Client: Which surface of the target does the binder cover?

Consultant: The target is a winged helix-turn-helix transcriptional regulator from Rhodococcus. The patch in question spans a helix, the loop after it, and a strand and loop further along the chain.

Client: Here is the target: MAYKYEAVATDLQHRMTWNEWAVGDQLPGIHELAAHYAVSPSVVKDAQEVLRKEGFIETRQGRGSFVVSIPEPGDMTLGIRRHLEAIRADLAEARDAVVRAERRLAELSETIV

And the starting nanobody: EVKLVESGGGLVQPGGSLRLSCAASGRTLSYYQSGWYRQTPGKQRDLVAGISRRGITYYGDSVKGRFTISRDNTKNTVYLQMNSLKPEDTAVYYCAAFYNNRETRTTERYWGQGTQVTVSS

Here is the predicted structure of the unmutated complex.
Amino acid sequence: MAYKYEAVATDLQHRMTWNEWAVGDQLPGIHELAAHYAVSPSVVKDAQEVLRKEGFIETRQGRGSFVVSIPEPGDMTLGIRRHLEAIRADLAEARDAVVRAERRLAELSETIV
Amino acid sequence: EVKLVESGGGLVQPGGSLRLSCAASGRTLSYYQSGWYRQTPGKQRDLVAGISRRGITYYGDSVKGRFTISRDNTKNTVYLQMNSLKPEDTAVYYCAAFYNNRETRTTERYWGQGTQVTVSS
């Protein structure tokens, strides 16, 4: 884990995966979770945002965060999606480099006639 | 629905072994994610070991290497083999079965009645 909020998000996902909370259950509040993990409330907020973006929780104004979907055991969406995005970015960079090299080859070929 | 009945609890000396069984009736356990949980008085129910529908296993840190979860679909039973038992393993052990329906976003949850495990000299 590179960042504290990712470690918290991963642990919350494991706790959900093994049904510490079921669909419809309210998560502990931000301050309770911050105390549990010994982190700042902003780290908990960032962790919850990861879970929200993955579709596992939703926030209901004035009522807190609720479980809306439970990941399957072995579901690596939190880590895999981020790695896939990084790999796609690397591939796009490589494709651009190939295109530039091909353009240069074509330009030089025109000068050889 | 599924009904779960635990058995195999009892009194055992430190270092000893027990095998817990969780027999299911109604629906096959292969339809469910299953697990063993334990609870001491005044504390939350803790996950001990889990087994997914596809057979992926999980173990709590305090029992990893000592406990083994398994499922026999022909007997519709989930087992917890507990080796190298310690006094801190003393608890009521519960079998549970869960099905998370991703289409309806609902969870079916079933619990057994619990079986007492006591580890003392």

Consultant: Numbering runs sequentially along each chain, without an antibody scheme. Every structure and verdict here comes from prediction, not measurement.

Client: Say we engineer Q33A in CDR1 and F98R in CDR3 into the binder. Gain, loss, or no real change?

Consultant: A predicted loss. Neither this variant nor the start docks reliably, so contacts cannot explain it. The start remains the current lead.

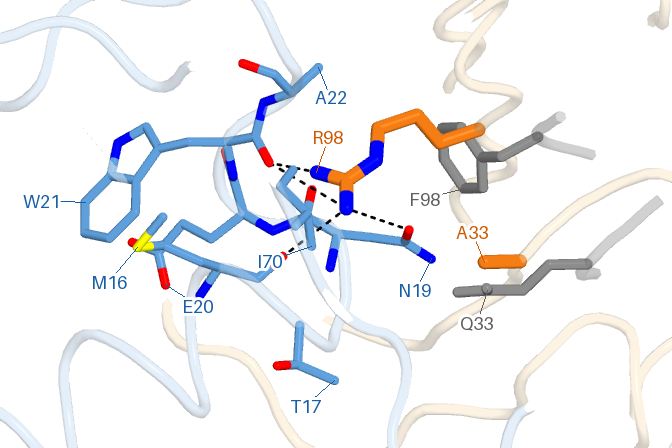
Q33A and F98R, old side chains gray and new ones orange, with target T17, N19 and A22 in blue. The close-ups each come from a single predicted structure, whose polar contacts are dashed; a bond that most other predictions lack is treated as absent in the text.

Client: Do R102N and T107S, both in CDR3, bring stronger binding?

Consultant: Yes, stronger binding is predicted, and this becomes the current lead. A defined pose emerges: binder N102 rests against target S69 and hydrogen-bonds to the target backbone at I70, while binder S107 bonds to it at V23. Compact polar groups plausibly suit this exposed backbone, though neither edit can take sole credit.

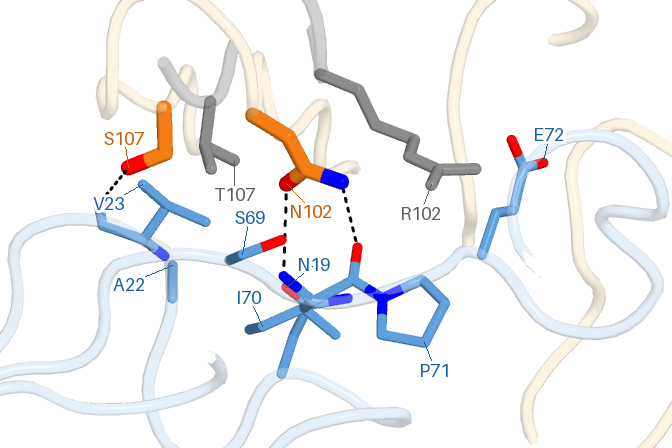
R102N and T107S with target V23, S69 and I70.

Client: Quick check on F98T: gain, loss, or wash?

Consultant: A predicted gain, carried forward. Threonine meets target N19 as phenylalanine does, but binder Y37 now bonds to that residue's backbone, and binder S52 and I56 reach target W18. Removing the ring may let the surfaces settle closer.

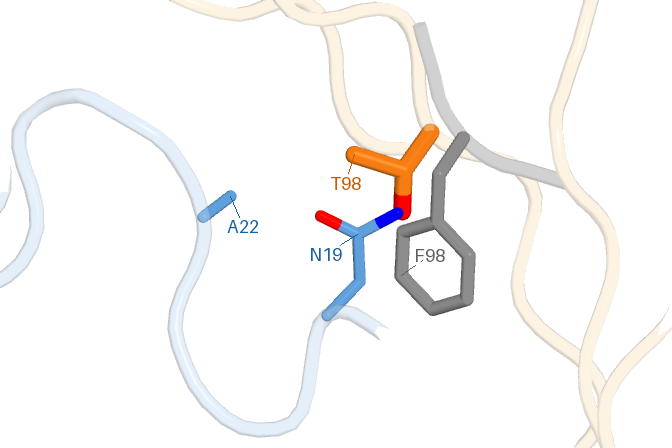
F98T with target N19 and A22.

Client: Would a variant with R53Y in CDR2 and N102A bind weaker than the current lead, or stronger?

Consultant: Weaker, the prediction says. Tyrosine touches target E72 but cannot replace arginine's salt bridge to it, and alanine touches target S69 without bonding to I70. Other binder contacts also go, including Y37's bond to target N19. Mere contact seems a poor substitute for polar pairing.

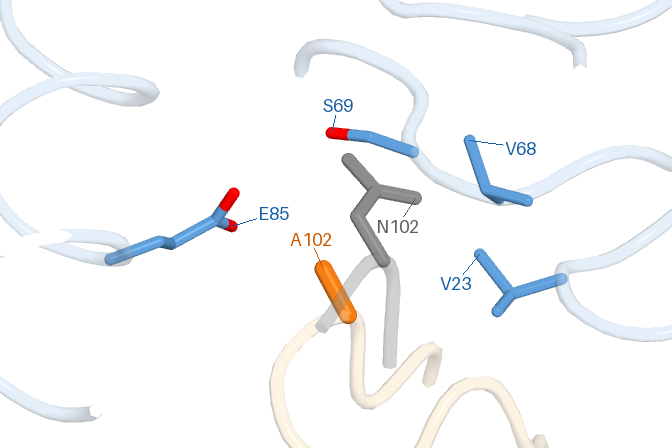
N102A with target V23, V68 and S69, the old binder laid onto the new pose.

Client: Suppose we put I56Y into CDR2. Gain, loss, or no real change?

Consultant: No real change is predicted, so the current lead stays. Tyrosine keeps the contact with target W18 and adds target G74, apparently to little benefit.

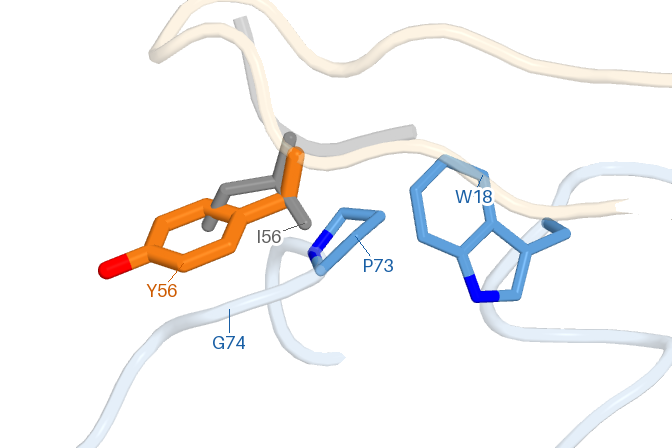
I56Y with target W18, P73 and G74.

Client: Does G50Y in CDR2, together with T98Y, strengthen binding?

Consultant: No, predicted binding weakens sharply, and no reliable pose remains. In the current lead, G50 grazes target W18 and T98 sits against target N19. The rings probably crowd that area, though either could be responsible.

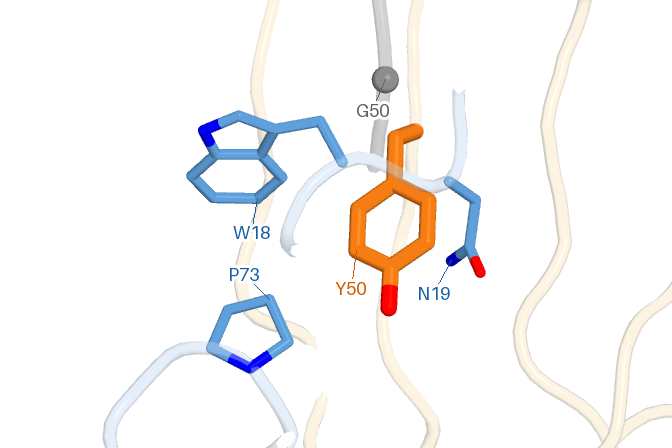
G50Y with target W18, N19 and P73.

Client: Sanity check on S52N with I56E, both in CDR2: gain, loss, or wash?

Consultant: A computed wash, so neither is kept. Binder N52 holds target W18 but loses P73, as does binder Q33, and E56 only brushes the tryptophan that isoleucine lies against. The thinner contacts do not explain the unchanged result.

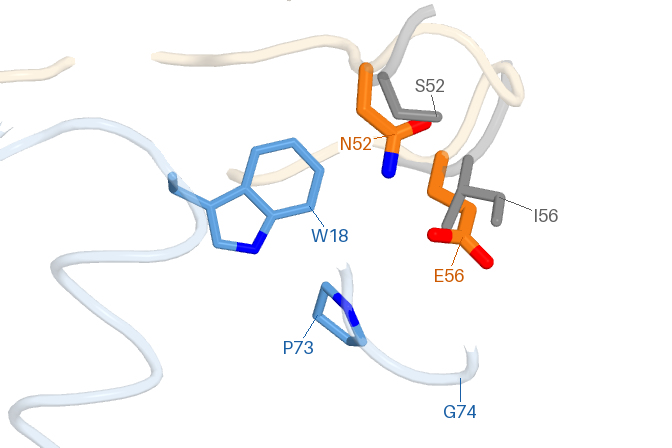
S52N and I56E with target W18, P73 and G74.

Client: Would the S52P variant bind weaker or stronger?

Consultant: Weaker, as modelled. Proline still meets target W18 and P73, but binder I56 leaves the tryptophan, and binder Q33 trades its bond to the target's T17 backbone for one to N19. Proline's rigidity may shift its neighbors.

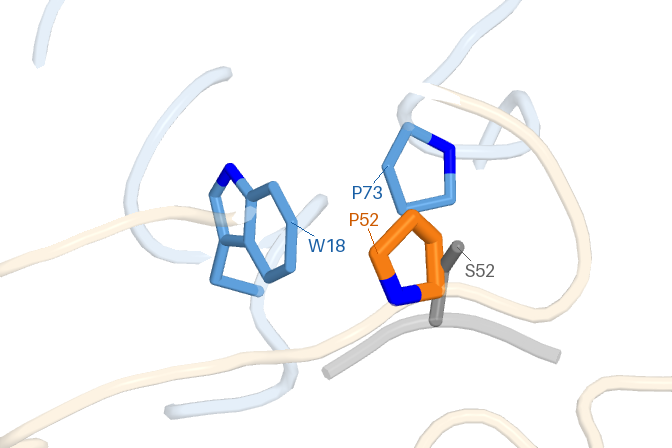
S52P with target W18 and P73.

Client: Say we introduce N102P. Gain, loss, or no real change?

Consultant: An expected loss. Proline only skims target V68, giving up asparagine's contact with target S69 and bond to the I70 backbone. It cannot donate a hydrogen bond, which may be what this position needs.

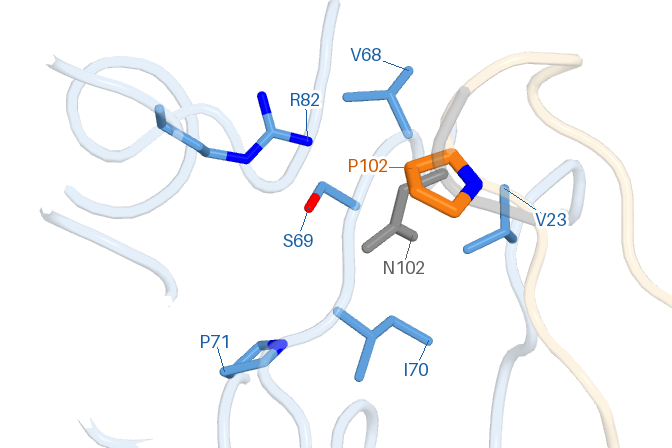
N102P with target V68, S69 and I70.

Client: Do I56D and Y58G in CDR2 bring stronger binding than the current lead's?

Consultant: Yes, much stronger in the prediction, and both join the current lead. Isoleucine's contact with target W18 and tyrosine's with target H14 and W18 fade to light touches. Meanwhile, the backbone of binder Y59 bonds to target H14, and that of framework L47 to target E20. Shedding bulk may let the binder's main chain approach, though the edits' shares are unresolved.

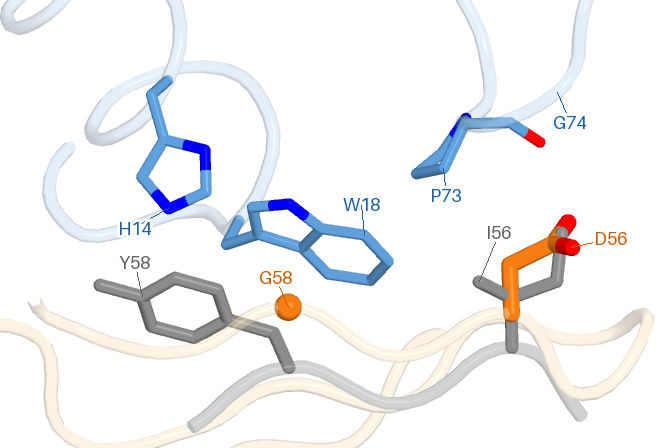
I56D and Y58G with target H14, W18 and P73.

Client: Quick check on N100F with N102Y in CDR3: gain, loss, or wash?

Consultant: A large predicted loss, with no dependable pose. In the current lead, N100 bonds to target N19 and the V23 backbone, and N102 to the target's I70 backbone. Bulky aromatics probably cannot reproduce that pairing.

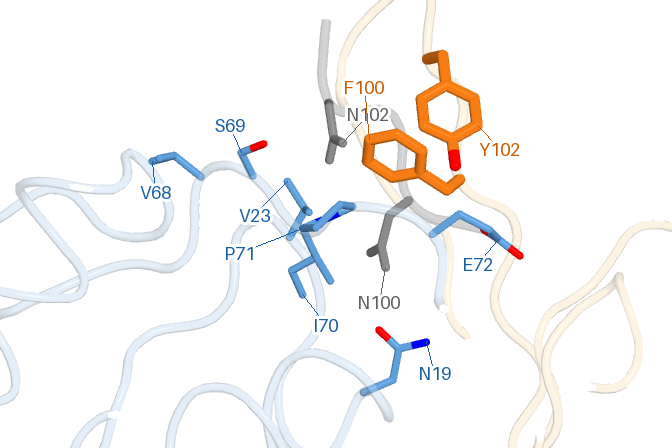
N100F and N102Y with target N19, V23 and I70, the variant laid onto the earlier design's pose.

Client: Would G50F with S107T bind weaker or stronger?

Consultant: Far weaker, by prediction, and docking becomes uncertain. Phenylalanine may crowd target W18, which glycine only grazes, or threonine's extra methyl may disturb serine's bond to the target's V23 backbone. This variant cannot separate them.

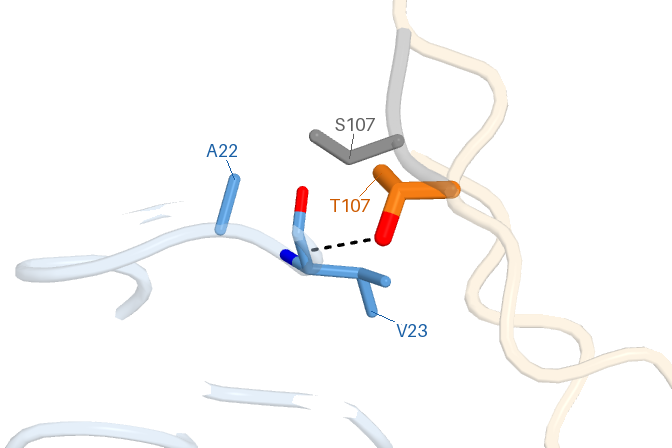
S107T with target A22 and V23.

Client: Say we build R105P and S107D into CDR3. Gain, loss, or no real change?

Consultant: A large computed loss, without a trustworthy pose. The current lead's R105 forms a salt bridge with target E58 and lies against V68. Proline could distort the loop, while aspartate puts a negative charge where serine bonds to the target backbone. Either might hurt.

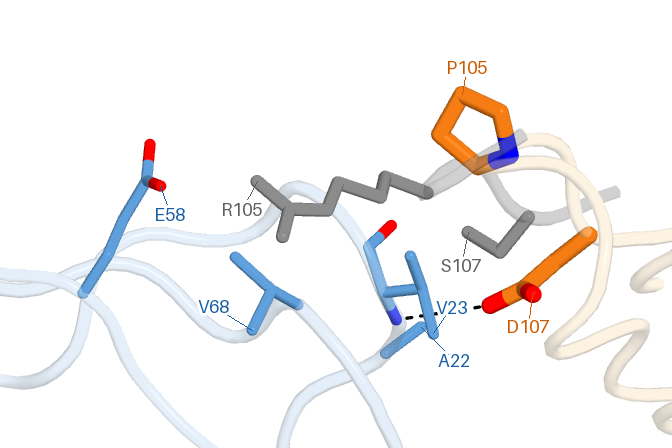
R105P and S107D with target V23, E58 and V68.

Client: Does G58R bring stronger binding?

Consultant: No, modelled binding weakens greatly. Arginine makes fuller contact with target H14 and W18 than glycine does, yet binder Y37 stops resting on target N19, and binder L47 on target W18. A long side chain here seems to prop the framework away.

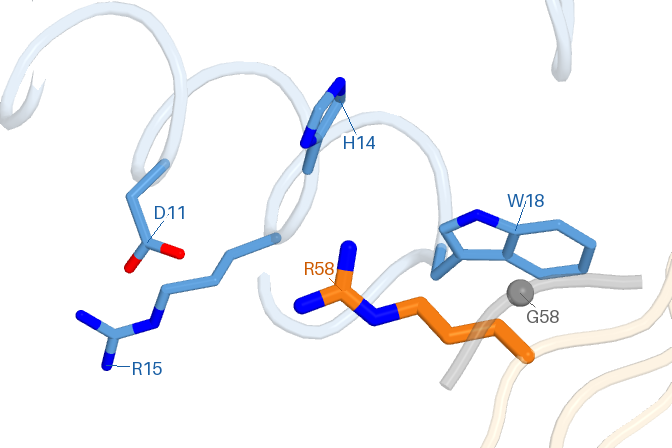
G58R with target D11, H14, R15 and W18.

Client: Sanity check on T98S with N100L: gain, loss, or wash?

Consultant: A heavy predicted loss, leaving no settled pose. Leucine is close to asparagine in size, but its side chain cannot hydrogen-bond to target N19 or V23. That suggests polarity matters, though trimming the threonine beside target N19 may contribute.

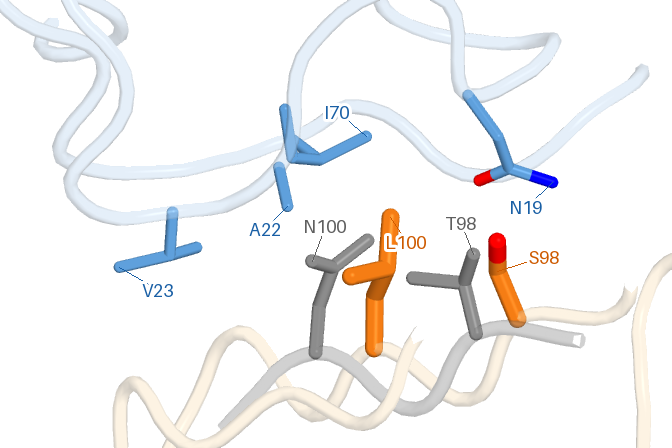
T98S and N100L with target N19, A22 and V23.

Client: Would the S107H variant bind weaker or stronger?

Consultant: Much weaker, the prediction says. Histidine still touches target V23 but loses serine's backbone bond. Binder N100 also lets go of that valine, and binder R53 loses its salt bridge to target E72. The ring probably needs more room than this spot offers.

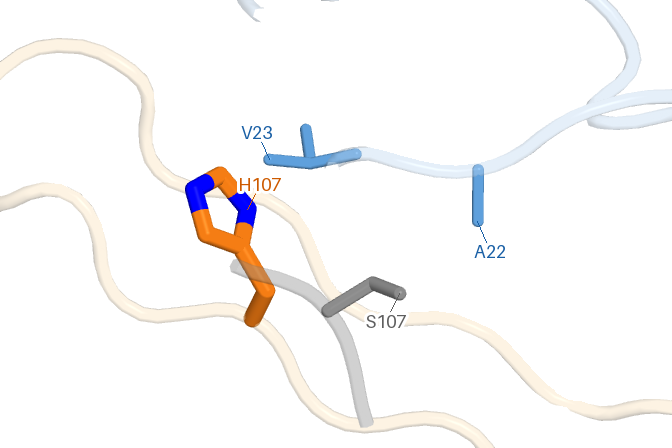
S107H with target A22 and V23.

Client: Suppose we make R54K in CDR2 along with R105G. Gain, loss, or no real change?

Consultant: No real change is expected, and the current lead stays. Lysine drops a faint contact with target G74. Glycine gives up the salt bridge to target E58 and only skims target V23, G24 and V68, so that bridge appears dispensable.

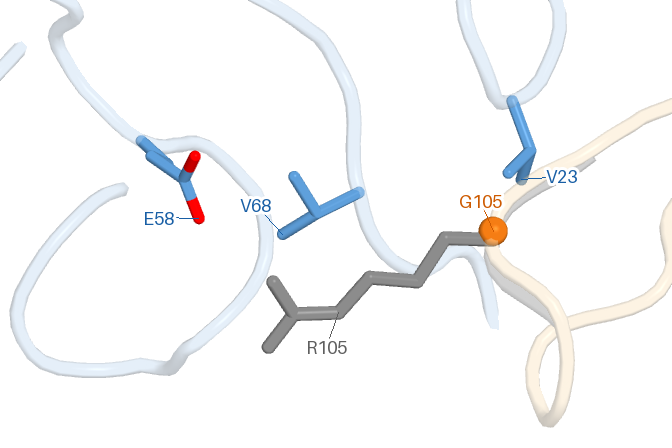
R105G with target V23, E58 and V68.

Client: Does Y59P in CDR2 strengthen binding?

Consultant: No, predicted binding weakens. Proline lies against target H14 and W18, but the backbone bond to H14 disappears, plausibly because proline has no amide hydrogen. Framework Y37 and L47 also lose their bonds to target W18 and E20, respectively.

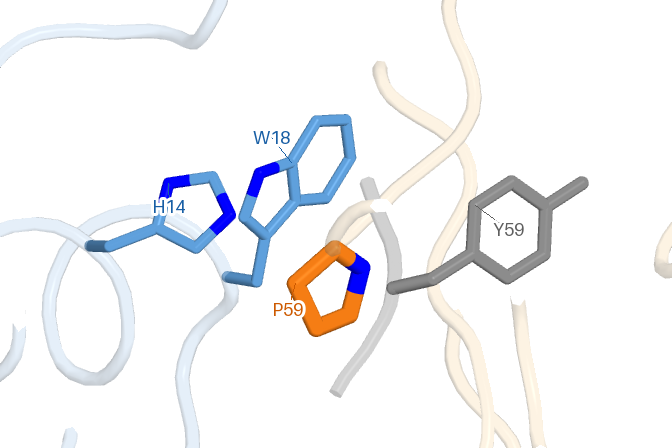
Y59P with target H14 and W18.

Client: Quick check on Q33M with T98F: gain, loss, or wash?

Consultant: A large predicted loss. Methionine contacts target W18 and P73 but lacks glutamine's bond to the T17 backbone. Phenylalanine still meets target N19, while binder S52 leaves target W18 and binder Y59 loses its bond to target H14. This fits the earlier preference for threonine, though both edits may contribute.

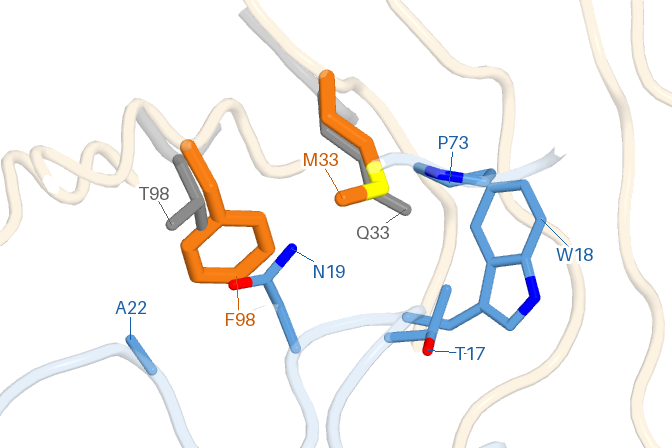
Q33M and T98F with target T17, W18, N19 and P73.

Client: Which design comes out best overall?

Consultant: The one carrying I56D, Y58G, F98T, R102N and T107S. It has a confidently modelled interface and is predicted to bind far better than the start: EVKLVESGGGLVQPGGSLRLSCAASGRTLSYYQSGWYRQTPGKQRDLVAGISRRGDTGYGDSVKGRFTISRDNTKNTVYLQMNSLKPEDTAVYYCAATYNNNETRTSERYWGQGTQVTVSS

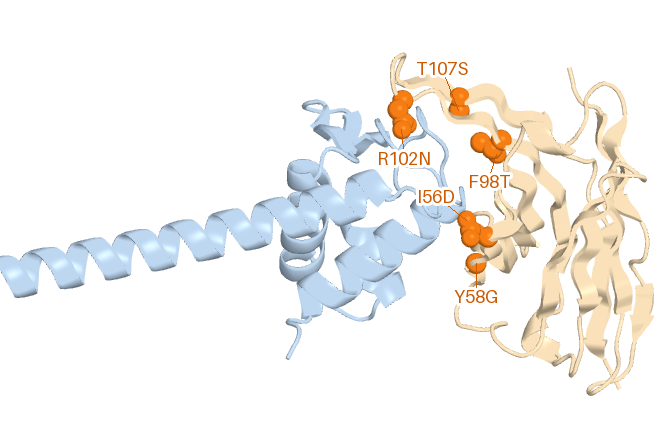
The whole final complex, target pale blue and binder pale orange, with side chains that differ from the start as orange spheres.

Client: So what does this target want from a binder?

Consultant: The predictions favor compact polar side chains in CDR3: T98 against target N19, N100 and S107 bonding to the target backbone at V23, and N102 doing so at I70. Binder R109, never varied, adds a bond to the target's N19 backbone and a salt bridge to D25.

Around target W18, they favor a close approach by binder Q33, Y37, L47 and S52, with glycine at binder positions 58 and probably 50, and the Y59 backbone free to bond to target H14. Binder position 56 tolerates varied chemistry. Binder R53's salt bridge to target E72 may be worth keeping, while R105's looks optional.

They disfavor proline at binder positions 52, 59 and 102, and bulk at 58, 98 and 107. Paired edits also warn against rings at 50 and hydrophobic replacements at 100. On this surface, leaving room for backbone hydrogen bonds seems to count for more than adding side-chain contact.